An arginine projected from a helix of the archaeal small ribosomal subunit protein uS19, with acidic residues close by on either side. It belonged to a largely helical site where charged side chains mingled with a phenylalanine, a valine and several leucines. A nanobody directed at this site was varied in rounds, each variant being compared with the reference, the best design up to that point.

The target sequence was: MTNEENLEVEVRKKEQTFRGKTLEELKALDVREFANLLSSNRKRNVLRNFQEHEKFLSLVKKRTKKPIRTHKRDMVILPGLVGLKINIYNGKEFVSTEITFEMLGHKFGEFAVTRTKTKHSKEEKAGKNKKEVKK

The starting nanobody was: EVQLVESGGGLVQPGGSLRLSCAASGFSVLLFNLSWVRQAPGKGLEWIGRIPVWVPITYNPSLKSLVTISRDNSKNTLYLQMNSLRAEDTATYYCARVFGGSRGLADIWGQGTTVTVSS

Structure prediction before any mutation:
Amino acid sequence: MTNEENLEVEVRKKEQTFRGKTLEELKALDVREFANLLSSNRKRNVLRNFQEHEKFLSLVKKRTKKPIRTHKRDMVILPGLVGLKINIYNGKEFVSTEITFEMLGHKFGEFAVTRTKTKHSKEEKAGKNKKEVKK
Amino acid sequence: EVQLVESGGGLVQPGGSLRLSCAASGFSVLLFNLSWVRQAPGKGLEWIGRIPVWVPITYNPSLKSLVTISRDNSKNTLYLQMNSLRAEDTATYYCARVFGGSRGLADIWGQGTTVTVSS
């Protein structure tokens, strides 16, 4: 028993952890169970949007070689996505992003900044059609 | 109104093959961990295999050469393919939605489908 405890501790120290779990342990969870490790706001985001997660996971599981695209900037990043290259829409184009362990629990939009540079806008008072002039 | 319904059981000869289905409703089989389990008459539950969300399917080592689990996401359905069936494979077969990657208590069970392997 002691040796197994020490081995598990060493594995955890050598690997990144999220809420005390390694990536392998996180991948053993289902989507609901992973959501329970998140803050209340992020947990609610995942649980309310199961349909969106289902659609995205269906796309991910079909693909083995092509980049994956998403417009869902508000979607929470789940464990099975780590290591994938995902093209995230920023309002103008898809930003190619490799998902890392540190990105778990964050939202896609945090990693594909909106290209509409500015609200630099002495003149933005009226406008919605003027976004293309800013940087 | 979450539900699992197994089907495809029946009588099969020794050495034969059979494919069981588990249709899910009220939730997506893509988002949850699921298991196939069986119970022979007068015996306890025997785990067959687990279908996790992110990682490869795992099997009971003693059954691995005899069974293949698959999933059809468009039909929200799991399958259990069984080959080289023997009399000892006579059982009621269940699918279940399981909680964790560890032990996996089930929160939803199907009603089961009965397989009889007999000459």

The structures and binding effects, however plausible, were computed and not measured. Residues were numbered sequentially along each chain, not by an antibody scheme, and all mutations were in the binder.

## Round 1: Leu31Lys

Leu31 in CDR1 lay against target Val31, Phe50 and Glu54, and shared a backbone hydrogen bond with that valine. Our model estimated that Leu31Lys greatly diminished binding. No reliable pose emerged, probably because a charged amine was poorly suited to this largely nonpolar patch.

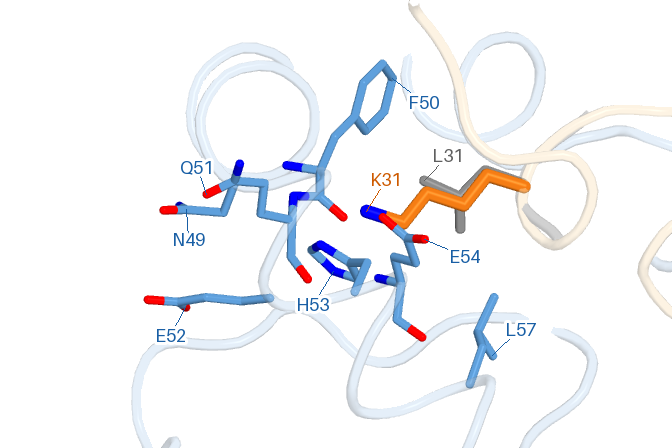
Leu31Lys is overlaid on the earlier pose near target Phe50, His53 and Glu54, with the old side chain gray, the new one orange and target residues blue. Throughout, dashed lines are the polar contacts of just the one model drawn; the text follows the consensus of the predictions, so the two can differ.

## Round 2: Asn33Tyr

Asn33 in CDR1 formed a hydrogen bond to the backbone of target Ala28. Due to Asn33Tyr, the predicted interaction was severely undermined. The variant could not be placed with confidence; a bulky ring presumably did not fit where a short amide had met the main chain.

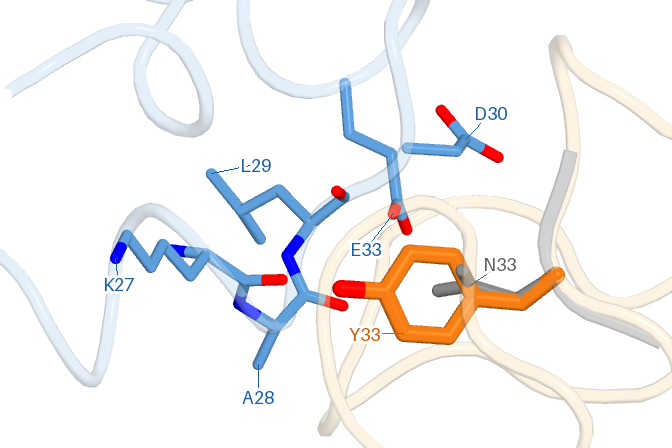
Asn33Tyr is overlaid on the earlier pose near target Ala28, Leu29 and Asp30.

## Round 3: Phe32Leu

Phe32 in CDR1 rested on target Arg32. Phe32Leu pushed predicted binding sharply upward, and the variant became the reference.

Leucine kept the arginine contact, while binder Val2 also reached target Arg32 and binder Phe27 met target Val31 and Arg32. Binder Val55 eased away from target Lys27, and binder Arg71 no longer sat near the like charge of target Lys61. The smaller side chain may have let its neighbours settle more favorably.

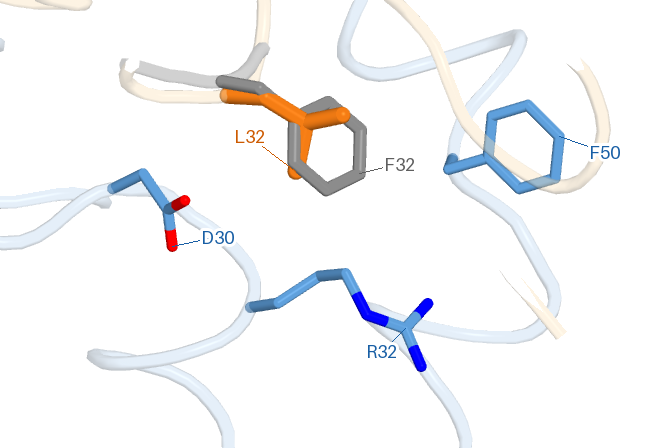
Phe32Leu is shown with target Asp30, Arg32 and Phe50.

## Round 4: Ser28Tyr, Leu32Phe and Val55Glu

In CDR1, Ser28 touched target Phe50 and hydrogen-bonded to Glu54, while Leu32 lay on target Arg32. Val55 in CDR2 only grazed target Lys27. The triple variant's modelled engagement with the target intensified, and it became the reference.

Tyr28 gave up the hydrogen bond but spread over target Phe50, Gln51 and Glu54. The restored Phe32 contacted target Asp30, Arg32 and Phe50, and Glu55 brushed target Glu24, Lys27 and Ala28. Binder Asp107 gained a salt bridge to target Arg32, and binder Trp54 reached target Leu81, although the Val2 and Phe27 contacts vanished and binder Arg71 again neared target Lys61. Broader aromatic packing and the ion pair plausibly outweighed these losses, but no single mutation could be credited.

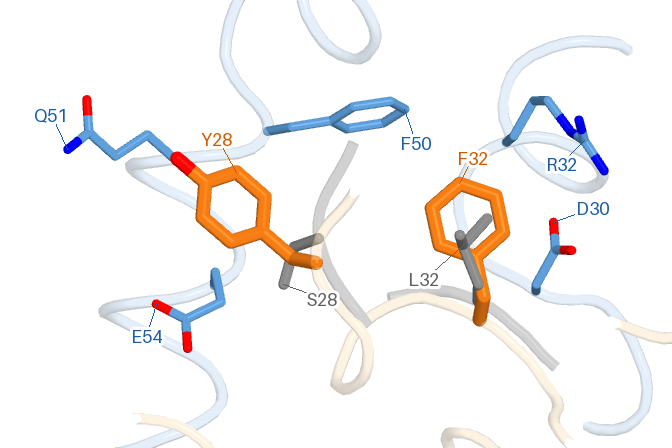
Ser28Tyr and Leu32Phe are shown with target Asp30, Arg32, Phe50, Gln51 and Glu54.

## Round 5: Arg97His, Phe99His and Gly101Tyr

In CDR3, Arg97 sat near the like charge of target Arg32, Phe99 skimmed target Arg32 and Glu33, and Gly101 grazed target Ala28. Under these three mutations, the computed interface became weaker, and the reference stood.

His97, His99 and Tyr101 hydrogen-bonded to target Asp30, Glu33 and Lys21, respectively. The tyrosine also touched target Leu29, and binder Asn33 engaged target Asp30. The added contacts did not explain the decline, though surface hydrogen bonds often barely repay the cost of displacing water.

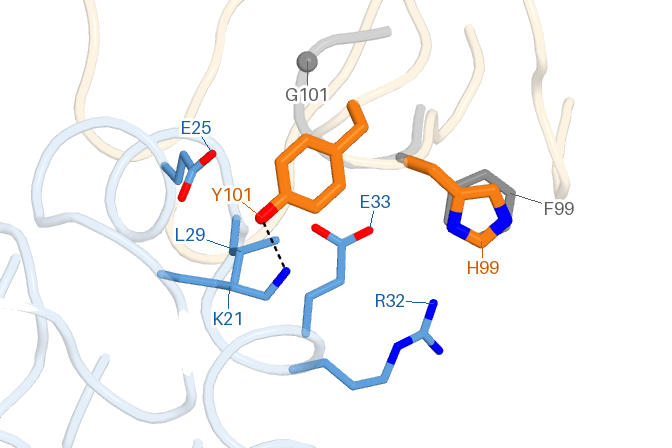
Gly101Tyr and Phe99His are shown with target Lys21, Leu29, Arg32 and Glu33.

## Round 6: Leu30Ile, Phe32Met and Phe99Leu

Leu30 in CDR1 fitted against helical target residues Glu54, Leu57, Ser58 and Lys61. Phe32 covered target Asp30, Arg32 and Phe50, while Phe99 lightly touched target Arg32 and Glu33. The model estimated that the three mutations together diminished binding severely. No dependable pose resulted. Branching near the backbone at 30 or flexibility at 32 could have spoiled the fit, but the effects were inseparable.

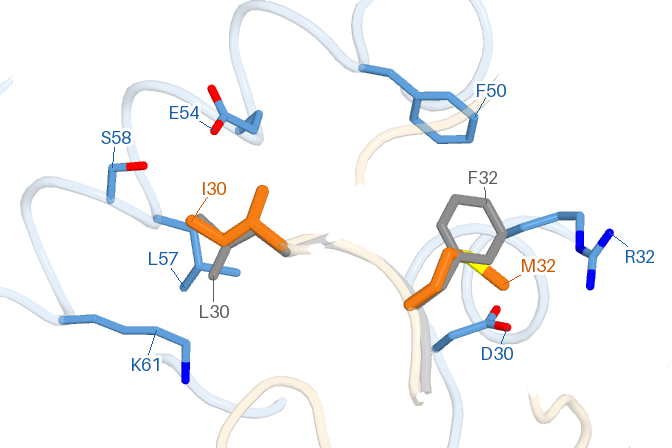
Leu30Ile and Phe32Met are overlaid on the earlier pose near target Arg32, Phe50, Glu54, Leu57 and Lys61.

## Round 7: Gly101Val

Gly101 made only glancing contact with target Ala28. After Gly101Val, the predicted interaction was essentially undisturbed, and glycine was retained. Valine touched the same alanine just as lightly, suggesting spare room but little to grip.

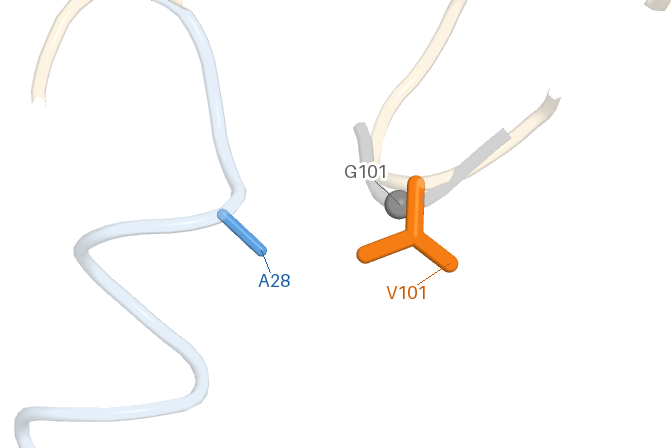
Gly101Val is shown with target Ala28.

## Round 8: Arg97Asp

Binder Arg97 lay close to target Arg32, and this mutation reversed its charge. Basically, Arg97Asp pushed predicted binding far downward. The aspartate met another like charge, target Asp30, and the salt bridge from binder Asp107 to target Arg32 disappeared. Arg97 may have held Asp107 in position, a service worth more than its apparent repulsion cost.

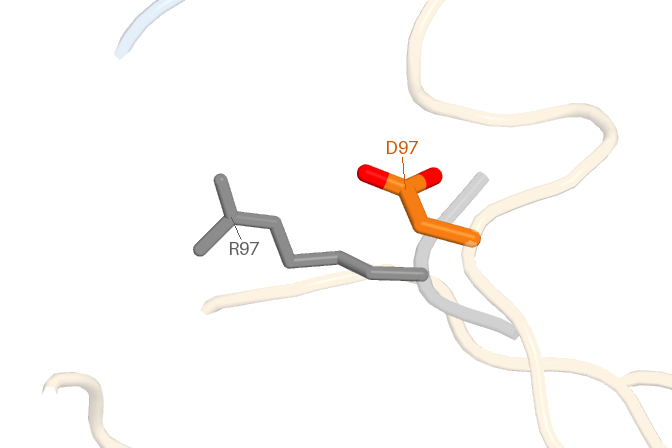
Arg97Asp is shown with the old binder overlaid on the new pose and no target residue near enough to draw.

## Round 9: Arg50Met

Arg50 in CDR2 scarcely reached target Ala28. The Arg50Met variant's engagement with the target was predicted to fade markedly. Methionine made no consistent target contact, while binder Phe99 settled on target Glu33. These small shifts did not account for the loss; the arginine perhaps supported the binder's own loops.

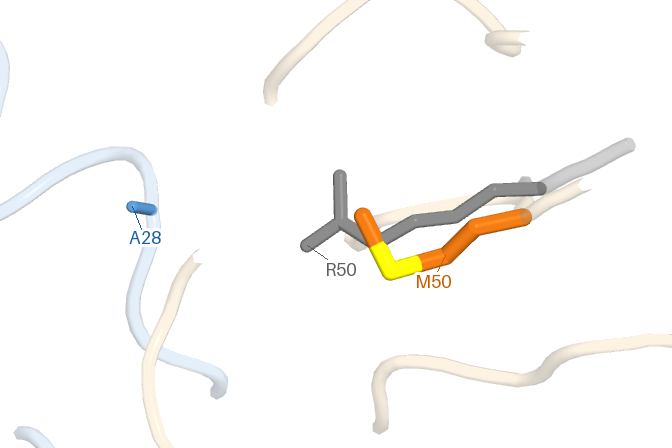
Arg50Met is shown with target Ala28.

## Round 10: Val98Tyr

Val98 in CDR3 only brushed target Asp30. Under Val98Tyr, the modelled interface became much weaker. No trustworthy pose was obtained, possibly because the large ring crowded and displaced the surrounding loops.

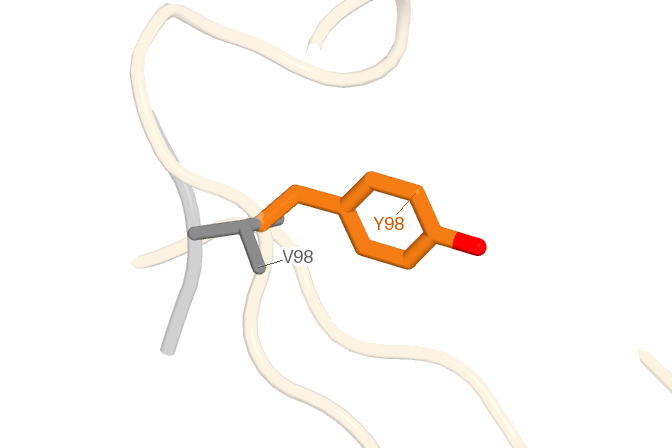
Val98Tyr is shown with no target residue near enough to draw.

## Round 11: Phe99Trp

Phe99 lay at the fringe of target Arg32 and Glu33. Our model estimated that Phe99Trp did not appreciably change binding, and the reference was kept. The indole packed against both residues, but extra contact with these flexible, charged side chains apparently counted for little.

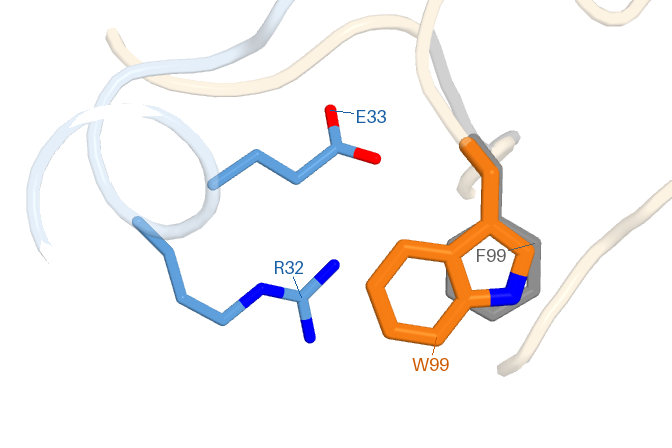
Phe99Trp is shown with target Arg32 and Glu33.

## Round 12: Phe99Lys

The same Phe99, in light contact with target Arg32 and Glu33, was exchanged for a cation. With Phe99Lys, the computed interaction was largely undisturbed, and phenylalanine stayed. Lysine merely grazed target Glu33, and binder Trp54 lost contact with target Leu81. Tolerance of both indole and amine suggested that position 99 mostly faced solvent.

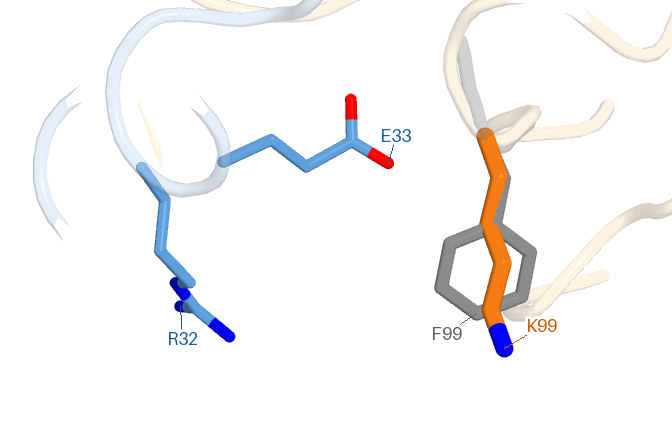
Phe99Lys is shown with target Arg32 and Glu33.

## Round 13: Ala106Gly

Ala106 in CDR3 had no persistent contact with the target. Ala106Gly pushed predicted binding upward, and the variant became the reference. Glycine had no such contact either, so the interface offered no explanation. Its backbone freedom may have relaxed the loop beside binder Asp107.

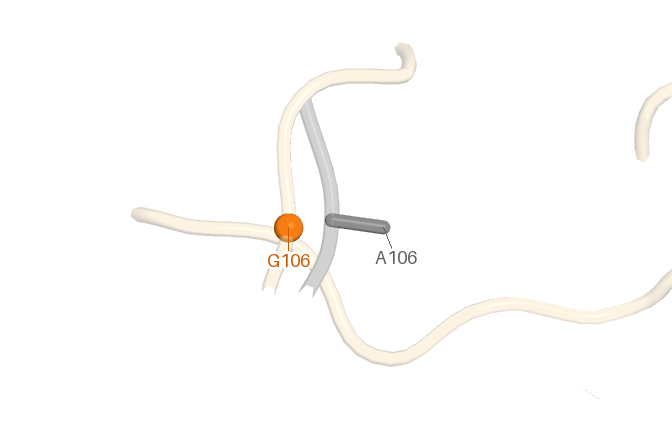
Ala106Gly is shown with no target residue near enough to draw.

## Round 14: Phe32Trp

Binder Phe32 spanned target Asp30, Arg32 and Phe50. The Phe32Trp variant's expected engagement with the target faded steeply. Tryptophan kept only the aspartate contact, although binder Leu31 gained target Leu57. The indole was probably too large for a space that had accepted leucine and phenylalanine.

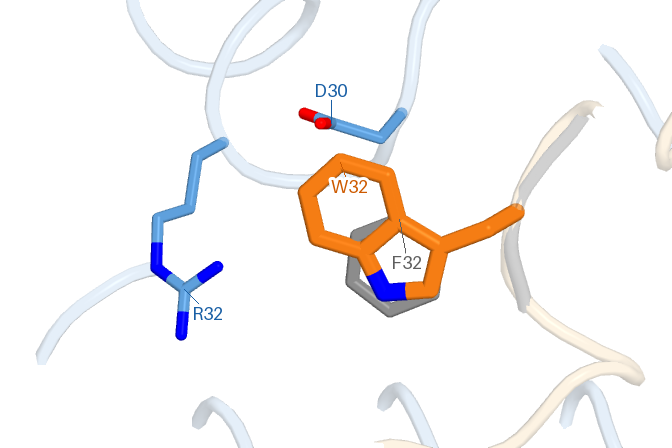
Phe32Trp is shown near target Asp30 and Arg32, with the old binder overlaid on the new pose.

## Round 15: Glu55Gln

In the current reference, binder Glu55 leaned on target Lys27. Under Glu55Gln, the predicted interface became neither clearly stronger nor weaker, and glutamate remained. Glutamine touched target Lys27 and Ala28 and hydrogen-bonded to the backbone of target Glu24. Either the charge mattered little or the new contacts offset its removal.

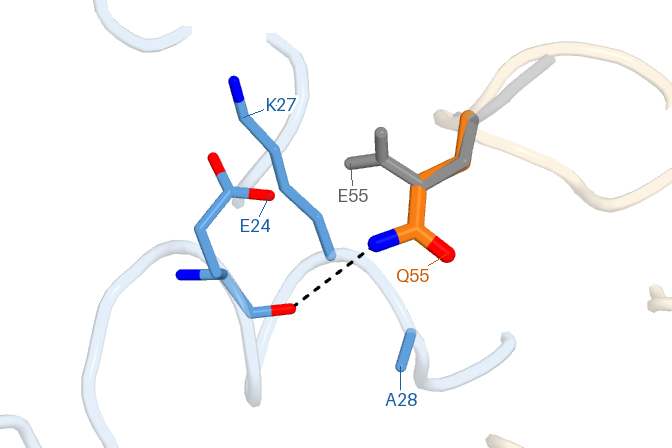
Glu55Gln is shown with target Glu24, Lys27 and Ala28.

## The design and its site

The best design was the reference from round 13. It differed from the start by Ser28Tyr, Val55Glu and Ala106Gly, and was predicted to bind far better.

Its sequence was: EVQLVESGGGLVQPGGSLRLSCAASGFYVLLFNLSWVRQAPGKGLEWIGRIPVWEPITYNPSLKSLVTISRDNSKNTLYLQMNSLRAEDTATYYCARVFGGSRGLGDIWGQGTTVTVSS

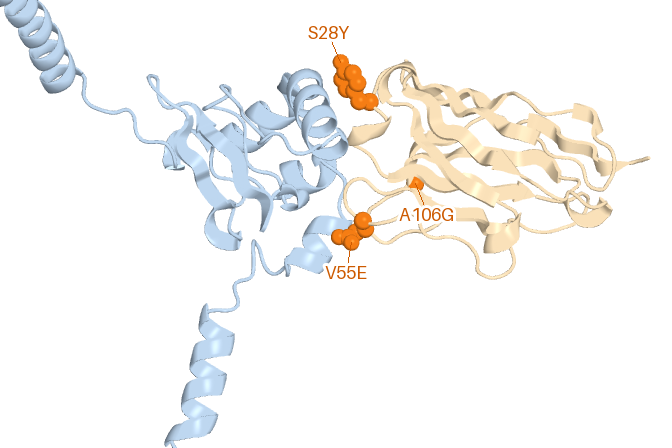
The final complex is shown with the target pale blue, the binder pale orange and the side chains that differ from the start as orange spheres.

The predictions favored a hydrophobic CDR1 laid across the target helices: leucine at 30 against target Leu57, leucine at 31 against target Val31 and Phe50, and phenylalanine or leucine at 32 against target Arg32. Tyrosine at 28 extended this surface, though it was tested only in combination. A short amide at 33 suited the backbone of target Ala28. In CDR2, Val53 touched target Asp30 and Trp54 covered target Leu57, Leu78 and Leu81, but neither binder residue was varied.

The predictions also favored keeping the salt bridge from binder Asp107 to target Arg32, along with binder Arg50, Arg97, Val98 and Gly106, which seemed to act indirectly. Positions 55, 99 and 101 tolerated the single mutations tried, without gain. The changes to avoid were lysine at 31, large rings at 33 or 98, tryptophan at 32, and replacement of either supporting arginine.